Changes to a minibinder against GrpE

Target, GrpE from the Parcubacteria group (possibly one domain of the protein): MTPEHQQKDEHQPTEIEKLQKQAEEYLDGWKRAKADYLNQKKEFEKREKEVVQFANAGLIIELIPIYNHLKLALKHKPAHQDTAHWVKGIEHIAQELKTFFSQMGIEEIPTKGQKFNTDQHEAVAHEKREGIEHDVIIEEVEPGYMMLGKTIHPAKVKVAQ

Starting binder, 76 residues: MSRRSSNRTYLEILRRFKRKSDSGNSMAFRLARLFVLLYVALMGGENFEELADAVDNADSMDALLEVLKRAQRRRQ

Modelled complex:
């Protein structure tokens, strides 16, 4: 018996060590390919959801004027005319719609204190205001909304001159 | 213009939701329900709780259409 394959002290890989290394490299490659596939599947599912949400945008836009009118009515309601049950019911509906908008990726556009942005805001008035930088929004006249980063209803604002 | 002209507009909007629901839009019923709830909240006055309960109990677009029509009649 001549075990010519036992050359331990020279750090030369044996045939078994070469095969083990190659198997590890193939396994690592397979794991990387699997991770890439799962990430691409995740991205596709995300994009599919966004397509469905934007397909509903035309219907959602029909809700915005009524919702804005409801918010205005709640803001100016006389406190002593608050019959607790039905006004609380209306406030619940407004909150339900706010939650629904959030689930659909709809956000209210920030206004007061922000710089005027033509992609998000519509200036309905300009006023000179001491202590406020030029082109800063002083007041929100009408709320605006974005859906997944795109403006679907611009906010109407007053801007500092 | 008149309350009748405005009432026709709200009914036509709700019928558009119905057509989208019939063509397979799975969100159209939920949006229609919210639309009628908003109308009832804005226009319902003292009848709000009764009409809102009717919306909550509606299980079809036709039921929602009937609630909207009922809400419109009660404004007279």
């Amino acid at each position: 018996m001549t075990p010519e394959h036992q050359q331990k002290d020279e750090h030369q890989p044996t045939e078994i060590e070469k095969l083990q290394k190659q198997a590890e490299e193939y396994l690592d490659g397979w794991k990387r390919a699997k991770a890439d596939y799962l990430n691409q599947k995740k991205e596709f599912e995300k994009r599919e959801k966004e397509v469905v949400q934007f397909a509903n945008a035309g219907l959602i836009i029909e809700l915005i004027p009524i919702y804005n009118h409801l918010k205005l009515a709640l803001k100016h309601k006389p406190a002593h005319q608050d019959t607790a049950h039905w006004v609380k019911g209306i406030e619940h509906i407004a909150q339900e719609l706010k939650t629904f908008f959030s689930q659909m990726g709809i956000e209210e556009i920030p206004t007061k204190g922000q710089k005027f942005n033509t992609d998000q805001h519509e200036a309905v008035a300009h006023e000179k205001r001491e202590g406020i930088e030029h082109d800063v929004i002083i007041e929100e006249v009408e709320p605006g909304y974005m859906m997944l980063g795109k403006t679907i209803h611009p906010a109407k604002v007053k801007v500092a001159q | 213009m008149s309350r009748r002209s405005s009432n026709r507009t709200y009914l036509e909007i709700l019928r558009r939701f119905k057509r989208k629901s019939d063509s397979g839009n799975s969100m159209a019923f939920r949006l229609a329900r919210l639309f009628v709830l908003l109308y009832v909240a804005l226009m319902g006055g003292e009848n709000f709780e009764e009409l809102a309960d009717a919306v909550d109990n509606a299980d079809s677009m036709d039921a929602l259409l009937e609630v909207l029509k009922r809400a419109q009649r009660r404004r007279q």

The site lay on the target's helices. It was largely hydrophobic (Leu59, Leu63, Ile66, Leu70, Trp86, Ile90, Ile93, Leu97, Phe100), with polar residues including Asn56, Glu62, His69 and His85. The binder's first helix lay against target Leu59, Glu62 and Ile66, its second covered most of the hydrophobic surface, and its third reached His85 and Trp86. All structures and outcomes here were computed rather than measured, and real binding may differ.

Each variant was made from the current lead, initially the starting binder, and compared with it. Changes always refer to binder residues.

1. Ser6→Glu and Phe48→Tyr. Ser6, in the first helix, had no steady target contact, while Phe48, in the third, rested against target Trp86, Ile90 and Ile93. The pair was a predicted downgrade to binding and was dropped. Glu6 made no steady contact either, and Tyr48 kept Trp86 and Ile93 but lost Ile90. A hydroxyl may have suited this greasy patch poorly, though this variant could not separate the changes.

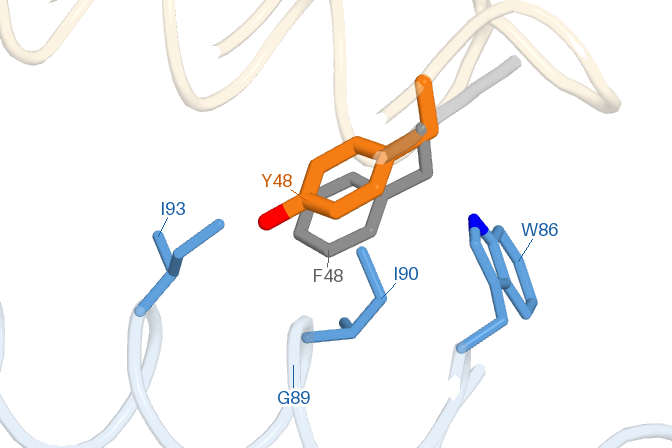
Phe48→Tyr beside target Trp86, Gly89, Ile90 and Ile93, with the old side chain gray, the new one orange and target residues blue, as in all close-ups. Each close-up shows one of several predicted models, with close polar atoms joined by dashes; only those that persist from model to model count as bonds in the text.

2. Tyr10→Phe and Ala41→Gly. Tyr10, in the first helix, touched target Ile66, and Ala41, in the second, touched Ile90. The predicted verdict on binding was strongly unfavorable. The variant could not be placed reliably on the target. Glycine removes a packing methyl and tends to weaken helices, but losing the tyrosine hydroxyl could also have mattered.

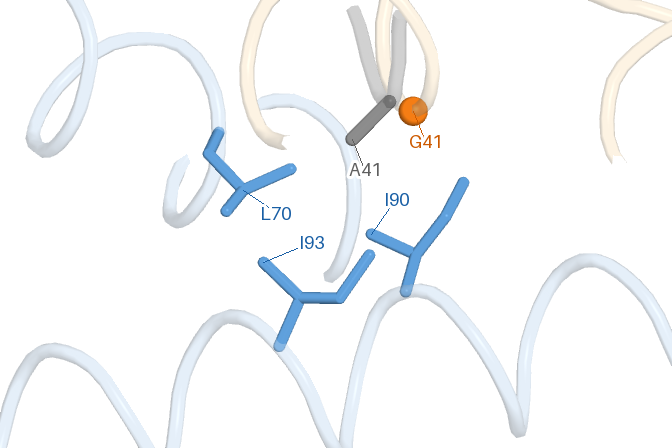
Ala41→Gly beside target Leu70, Ile90 and Ile93.

3. Phe48→Tyr alone. The original ring lay against target Trp86, Ile90 and Ile93. This variant was predicted to bind less tightly than the current lead. Its position on the target was uncertain. The added hydroxyl was thus enough for a setback, perhaps because it is costly to bury without a hydrogen-bond partner.

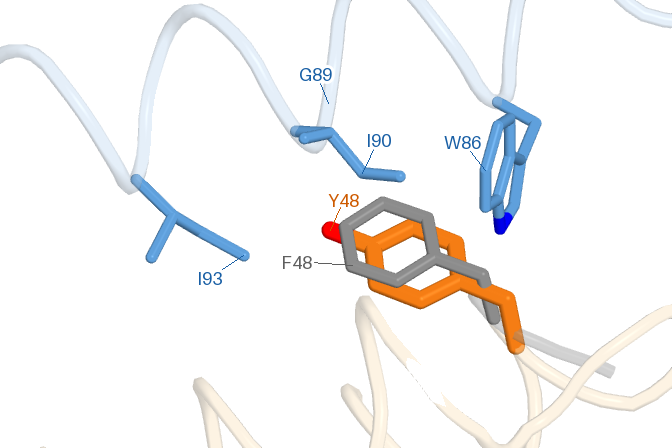
Phe48→Tyr with target Trp86, Gly89, Ile90 and Ile93.

4. Arg16→Tyr and Phe17→Leu. In the first helix, Arg16 formed a salt bridge with target Glu62, and Phe17 leaned on Leu59. Together the changes were a large downgrade to predicted binding. No dependable binding arrangement emerged. Tyrosine cannot replace the positive charge, and leucine offers less surface than phenylalanine, so either loss may have been responsible.

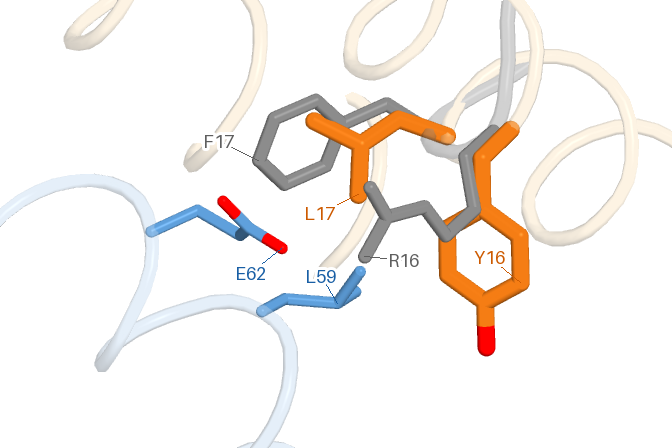
Arg16→Tyr and Phe17→Leu near target Leu59 and Glu62, with the variant laid onto the earlier design's pose.

5. Leu38→Phe and Leu42→Val. In the second helix, Leu38 met target Ile66, Tyr67 and Leu97, and Leu42 met His69 and Leu70. The computed verdict on binding was strongly unfavorable. The complex was too uncertain to assign contacts. The larger ring may have crowded the site, or the shorter, branched valine may have fallen short of its partners.

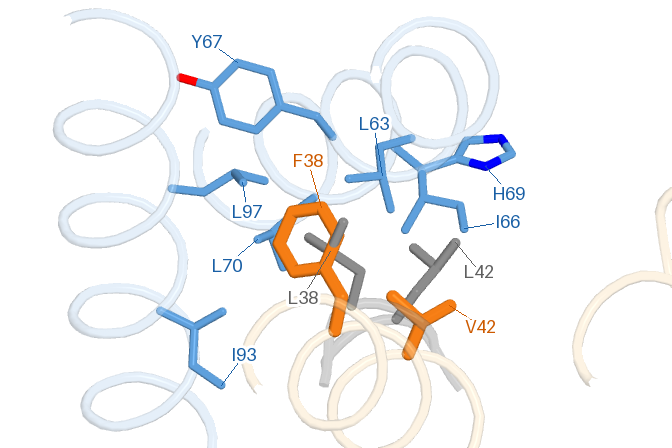
Leu38→Phe and Leu42→Val among target Leu63, Ile66, Tyr67, His69, Leu70, Ile93 and Leu97.

6. Ser6→Glu and Leu38→Ala. Ser6 had no steady partner, whereas Leu38 sat against target Ile66, Tyr67 and Leu97. This variant was predicted to bind more tightly and became the current lead, carrying both changes forward. Ala38 retained only Ile66, Glu6 had no steady contact, and binder Tyr10 drew back from Ile66. A small residue at 38 may have let the helix settle more comfortably, consistent with the earlier phenylalanine result, but neither change was tested alone.

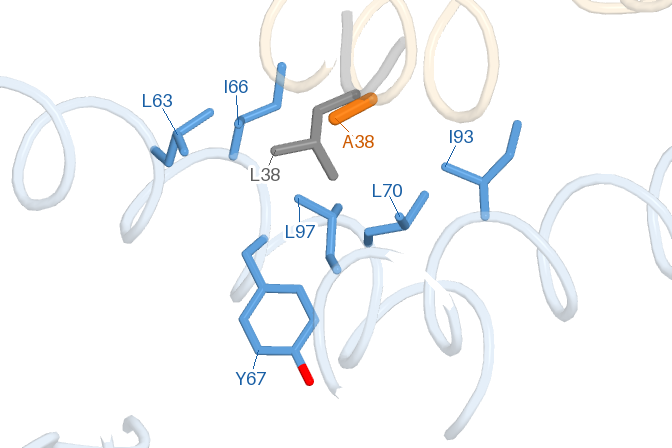
Leu38→Ala among target Leu63, Ile66, Tyr67, Leu70, Ile93 and Leu97.

7. Phe35→Leu. Phe35, in the second helix, covered target Leu63 and Ile66. The change was neutral for predicted binding and was not kept. Leu35 held the same partners, suggesting that the ring was dispensable. Binder Tyr10, Phe17 and Ala38 gained contact with target Ile66, Leu63 and Leu70 respectively, while binder Arg30 lost its hydrogen bond to target Gln103.

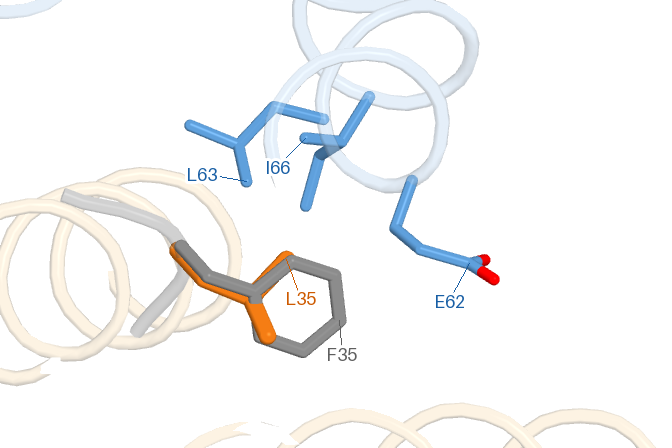
Phe35→Leu beside target Glu62, Leu63 and Ile66.

8. Ala28→Ile and Leu34→Lys. In the second helix, Ala28 only grazed target Leu59, while Leu34 nestled against Leu97 and Phe100. The predicted verdict on binding was strongly unfavorable. No reliable placement was found. Putting a charge against those hydrophobic residues was a likely cause, although the added bulk at 28 could have contributed.

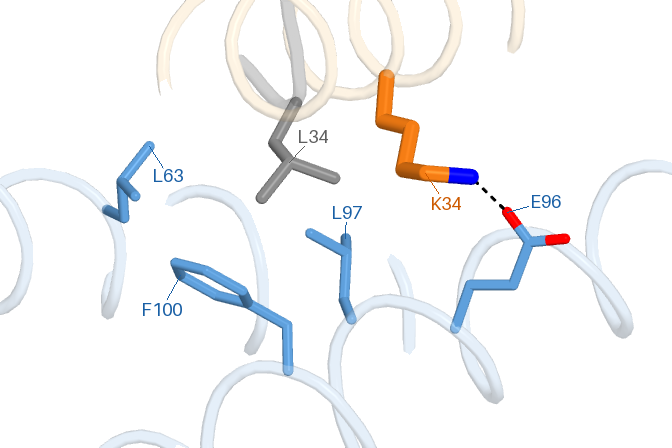
Leu34→Lys beside target Leu63, Glu96, Leu97 and Phe100.

9. Phe17→His. Phe17 rested on target Leu59. The variant was predicted to bind far less tightly than the current lead. Its position could not be established. Histidine is smaller and more polar, so this position probably needed a large hydrophobic face, which would also fit the earlier variant containing Leu17.

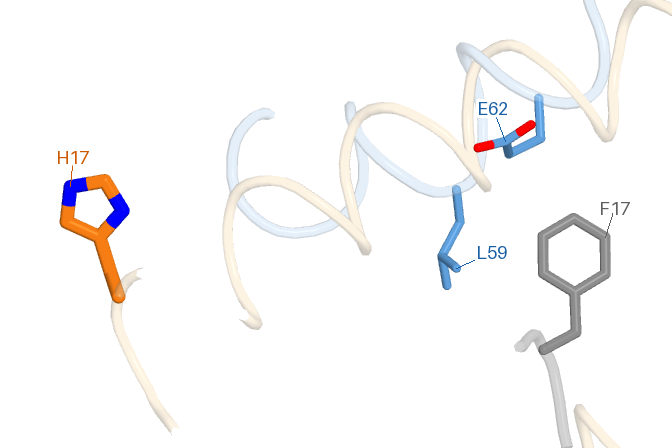
Phe17→His near target Leu59 and Glu62, with the variant laid onto the earlier design's pose.

10. Leu37→Ile and Phe48→Asn. Leu37, in the second helix, touched target Ile93, and Phe48 in this lead touched Trp86, Gly89 and Ile93. The pair was a predicted downgrade to binding. Ile37 kept its partner, but Asn48 made no steady contact. Among other shifts, binder Ala41 gained a backbone hydrogen bond to target Trp86. Losing the nonpolar ring seemed the likelier cause, though it was not isolated.

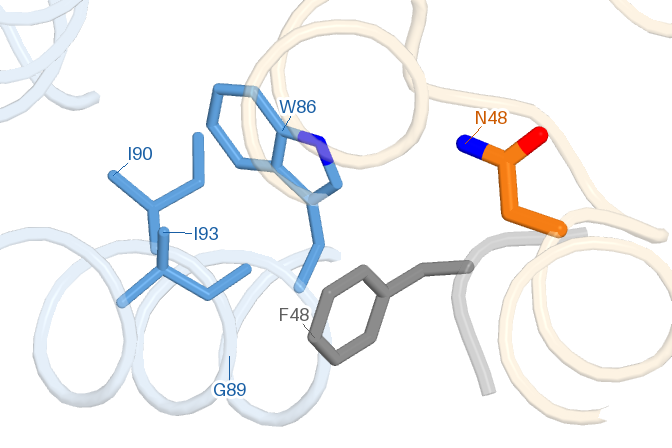
Phe48→Asn beside target Trp86, Gly89, Ile90 and Ile93.

11. Phe35→Ala. Phe35 lay over target Leu63 and Ile66. The predicted verdict on binding was neutral, and the lead stood. Ala35 only brushed those residues, but binder Phe17 and Leu31 reached Leu63 and Tyr10 regained Ile66. Contacts with target Asn56, Ile60 and Gln103 were lost elsewhere. Neighbors may have made up for the missing ring, which would explain why both leucine and alanine were tolerated.

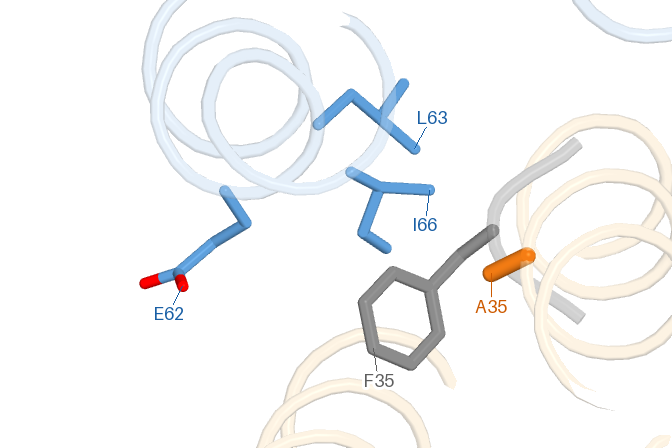
Phe35→Ala beside target Glu62, Leu63 and Ile66.

12. Glu46→Pro. Glu46, in the loop before the third helix, had no steady target contact. The variant was predicted to bind about as tightly as the current lead and was not kept. Pro46 also stayed clear of the target, and binder Leu31 added contact with target Leu63. The loop apparently accommodated proline's rigid backbone.

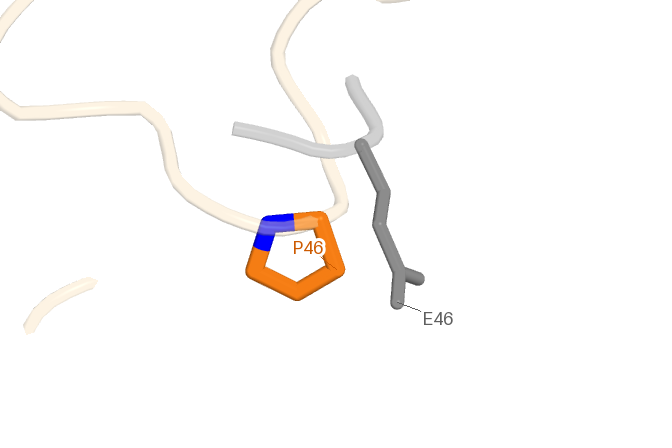
Glu46→Pro, with no target residue close enough to be drawn.

13. Tyr10→Leu. In this lead, Tyr10 only skimmed target Ile66. The change was a large downgrade to predicted binding. Leu10 had no steady contact. Binder Arg30 lost target Phe100 and Gln103, and Leu31 lost Ile60, while Ala41 gained a backbone hydrogen bond to Trp86. Tyrosine's light contact did not explain so large an effect; it may have helped position the binder's helices.

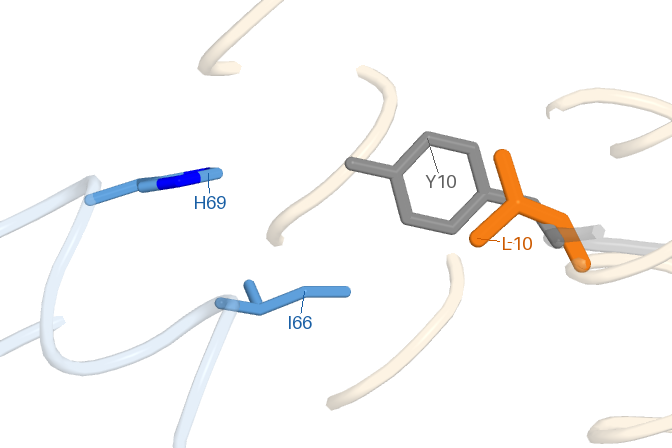
Tyr10→Leu near target Ile66 and His69.

14. Leu34→Asp and Leu37→Tyr. Leu34 lay against target Leu97 and Phe100, and Leu37 against Ile93. The computed verdict on binding was strongly unfavorable. The binder adopted a different pose, where Asp34 touched target Phe54 and formed a salt bridge with Lys150, and Tyr37 had no steady partner. As with lysine, a charge at 34 probably suited the original hydrophobic patch poorly, though both variants included another change.

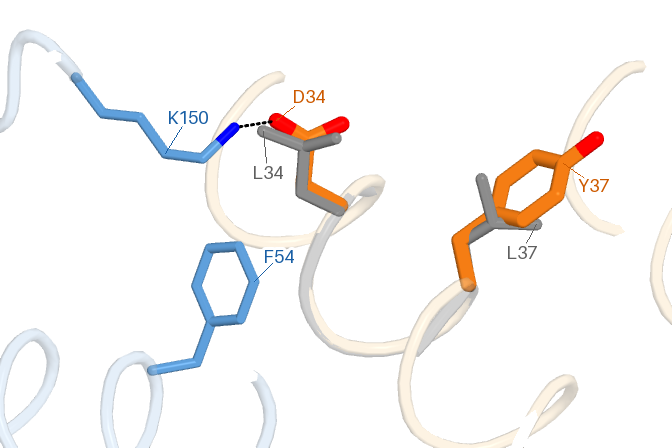
Leu34→Asp and Leu37→Tyr with target Phe54 and Lys150, the old binder laid onto the new pose.

15. Asn25→Gln. Asn25, in the loop between the first two helices, formed a hydrogen bond with target Asn56. The variant was predicted to bind far less tightly than the current lead. It had no trustworthy placement. Glutamine carries the same amide one carbon farther out, which may have upset the hydrogen bond or the loop's shape.

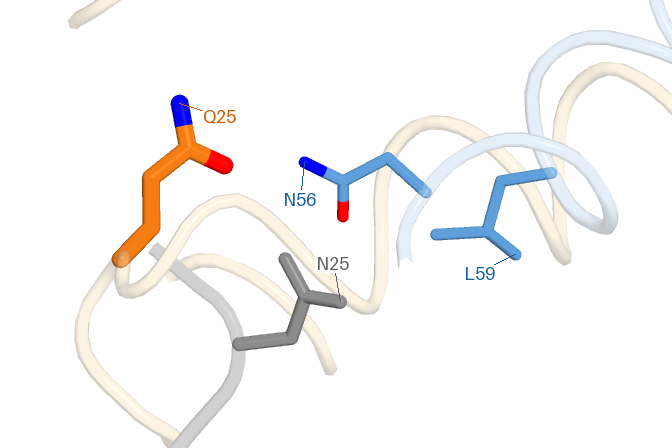
Asn25→Gln near target Asn56 and Leu59, with the variant laid onto the earlier design's pose.

16. Leu31→Glu. Leu31, in the second helix, fitted among target Leu59, Ile60 and Phe100. The change was a large downgrade to predicted binding. The arrangement of the complex became uncertain. Burying a carboxylate among these nonpolar side chains would probably have stripped it of water with little compensation.

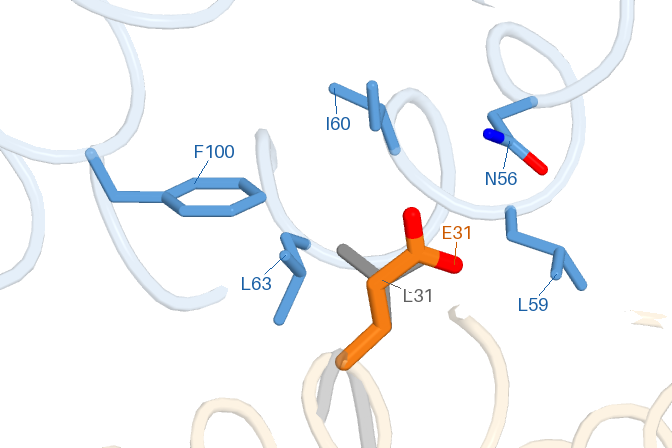
Leu31→Glu among target Asn56, Leu59, Ile60, Leu63 and Phe100, with the variant laid onto the earlier design's pose.

17. Met27→Asp. Met27, near the start of the second helix, touched target Asn56 and Phe100. The predicted verdict on binding was favorable, and this variant became the current lead. Asp27 formed a hydrogen bond with Asn56 and still touched Phe100. Binder Phe17 and Leu31 gained target Leu63, and Ala38 gained Leu70, while Arg30 lost Phe100 and Gln103, and Leu31 lost Ile60. The carboxylate probably helped because it had a polar partner; aspartate can also stabilize the beginning of a helix.

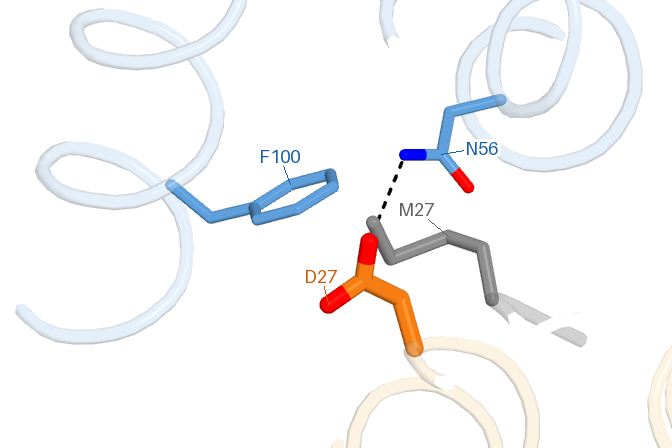
Met27→Asp beside target Asn56 and Phe100.

18. Tyr10→Leu and Asp56→Arg. Tyr10 lightly touched target Ile66 and His69, while the binder's Asp56, in the third helix, had no steady contact. The variant was predicted to bind less tightly than the current lead and was dropped. Neither new residue engaged the target steadily. The setback agreed with the earlier Tyr10→Leu result, but the charge reversal's own effect remained unknown.

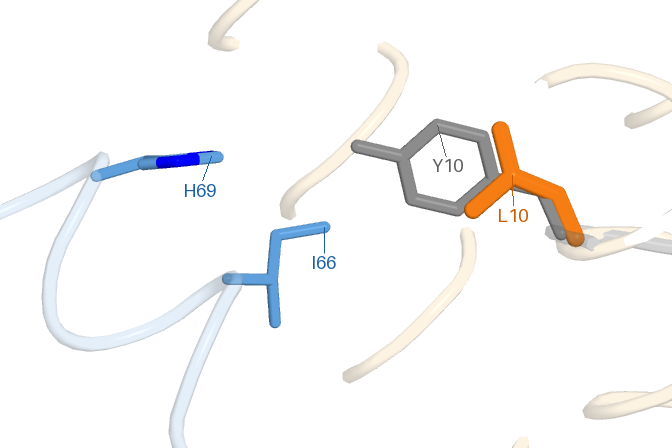
Tyr10→Leu with target Ile66 and His69.

The best design overall was variant 17, carrying Ser6→Glu, Met27→Asp and Leu38→Ala. Its interface was modelled with confidence, and its predicted binding was far better than the starting binder's.

Final sequence: MSRRSENRTYLEILRRFKRKSDSGNSDAFRLARLFVLAYVALMGGENFEELADAVDNADSMDALLEVLKRAQRRRQ

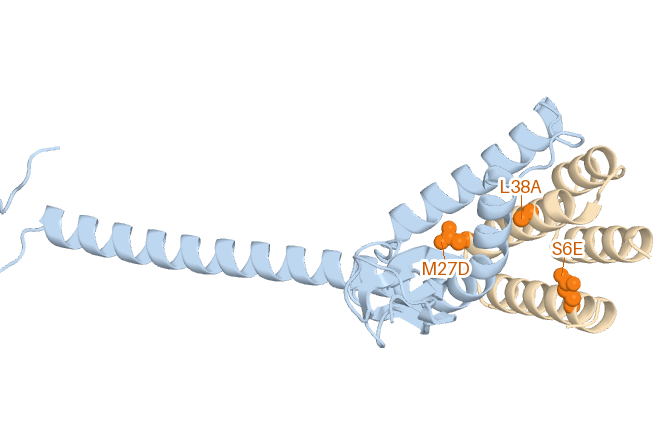
The whole final complex, with the target pale blue, the binder pale orange and side chains that differ from the start as orange spheres.

For this target, the predictions favored a hydrophobic center with well-matched polar residues around it. Binder Phe17 and Leu31 covered target Leu59 and Leu63, with Leu31 also reaching Phe100. Binder Leu34, Leu37, Ala41 and Leu42 extended the packing to target Leu97, Ile93, Ile90 and Leu70 respectively, and Phe48 met Trp86. Alanine at 38, facing Ile66 and Leu70, was favored when paired with Glu6. Among polar contacts, the favored design had short side chains, Asn25 and Asp27, hydrogen-bonded to target Asn56. It also paired binder Arg16 with target Glu62, and Glu49 with His85, though neither was tested alone.

Position 35 tolerated smaller nonpolar residues and position 46 tolerated proline, without predicted gain. The predictions favored keeping Tyr10 despite its light contact. They argued against glutamate at 31, glutamine at 25 and more polar residues at 17 or 48 and, on the weaker evidence of paired changes, against charge at 34, added bulk at 38 and glycine at 41.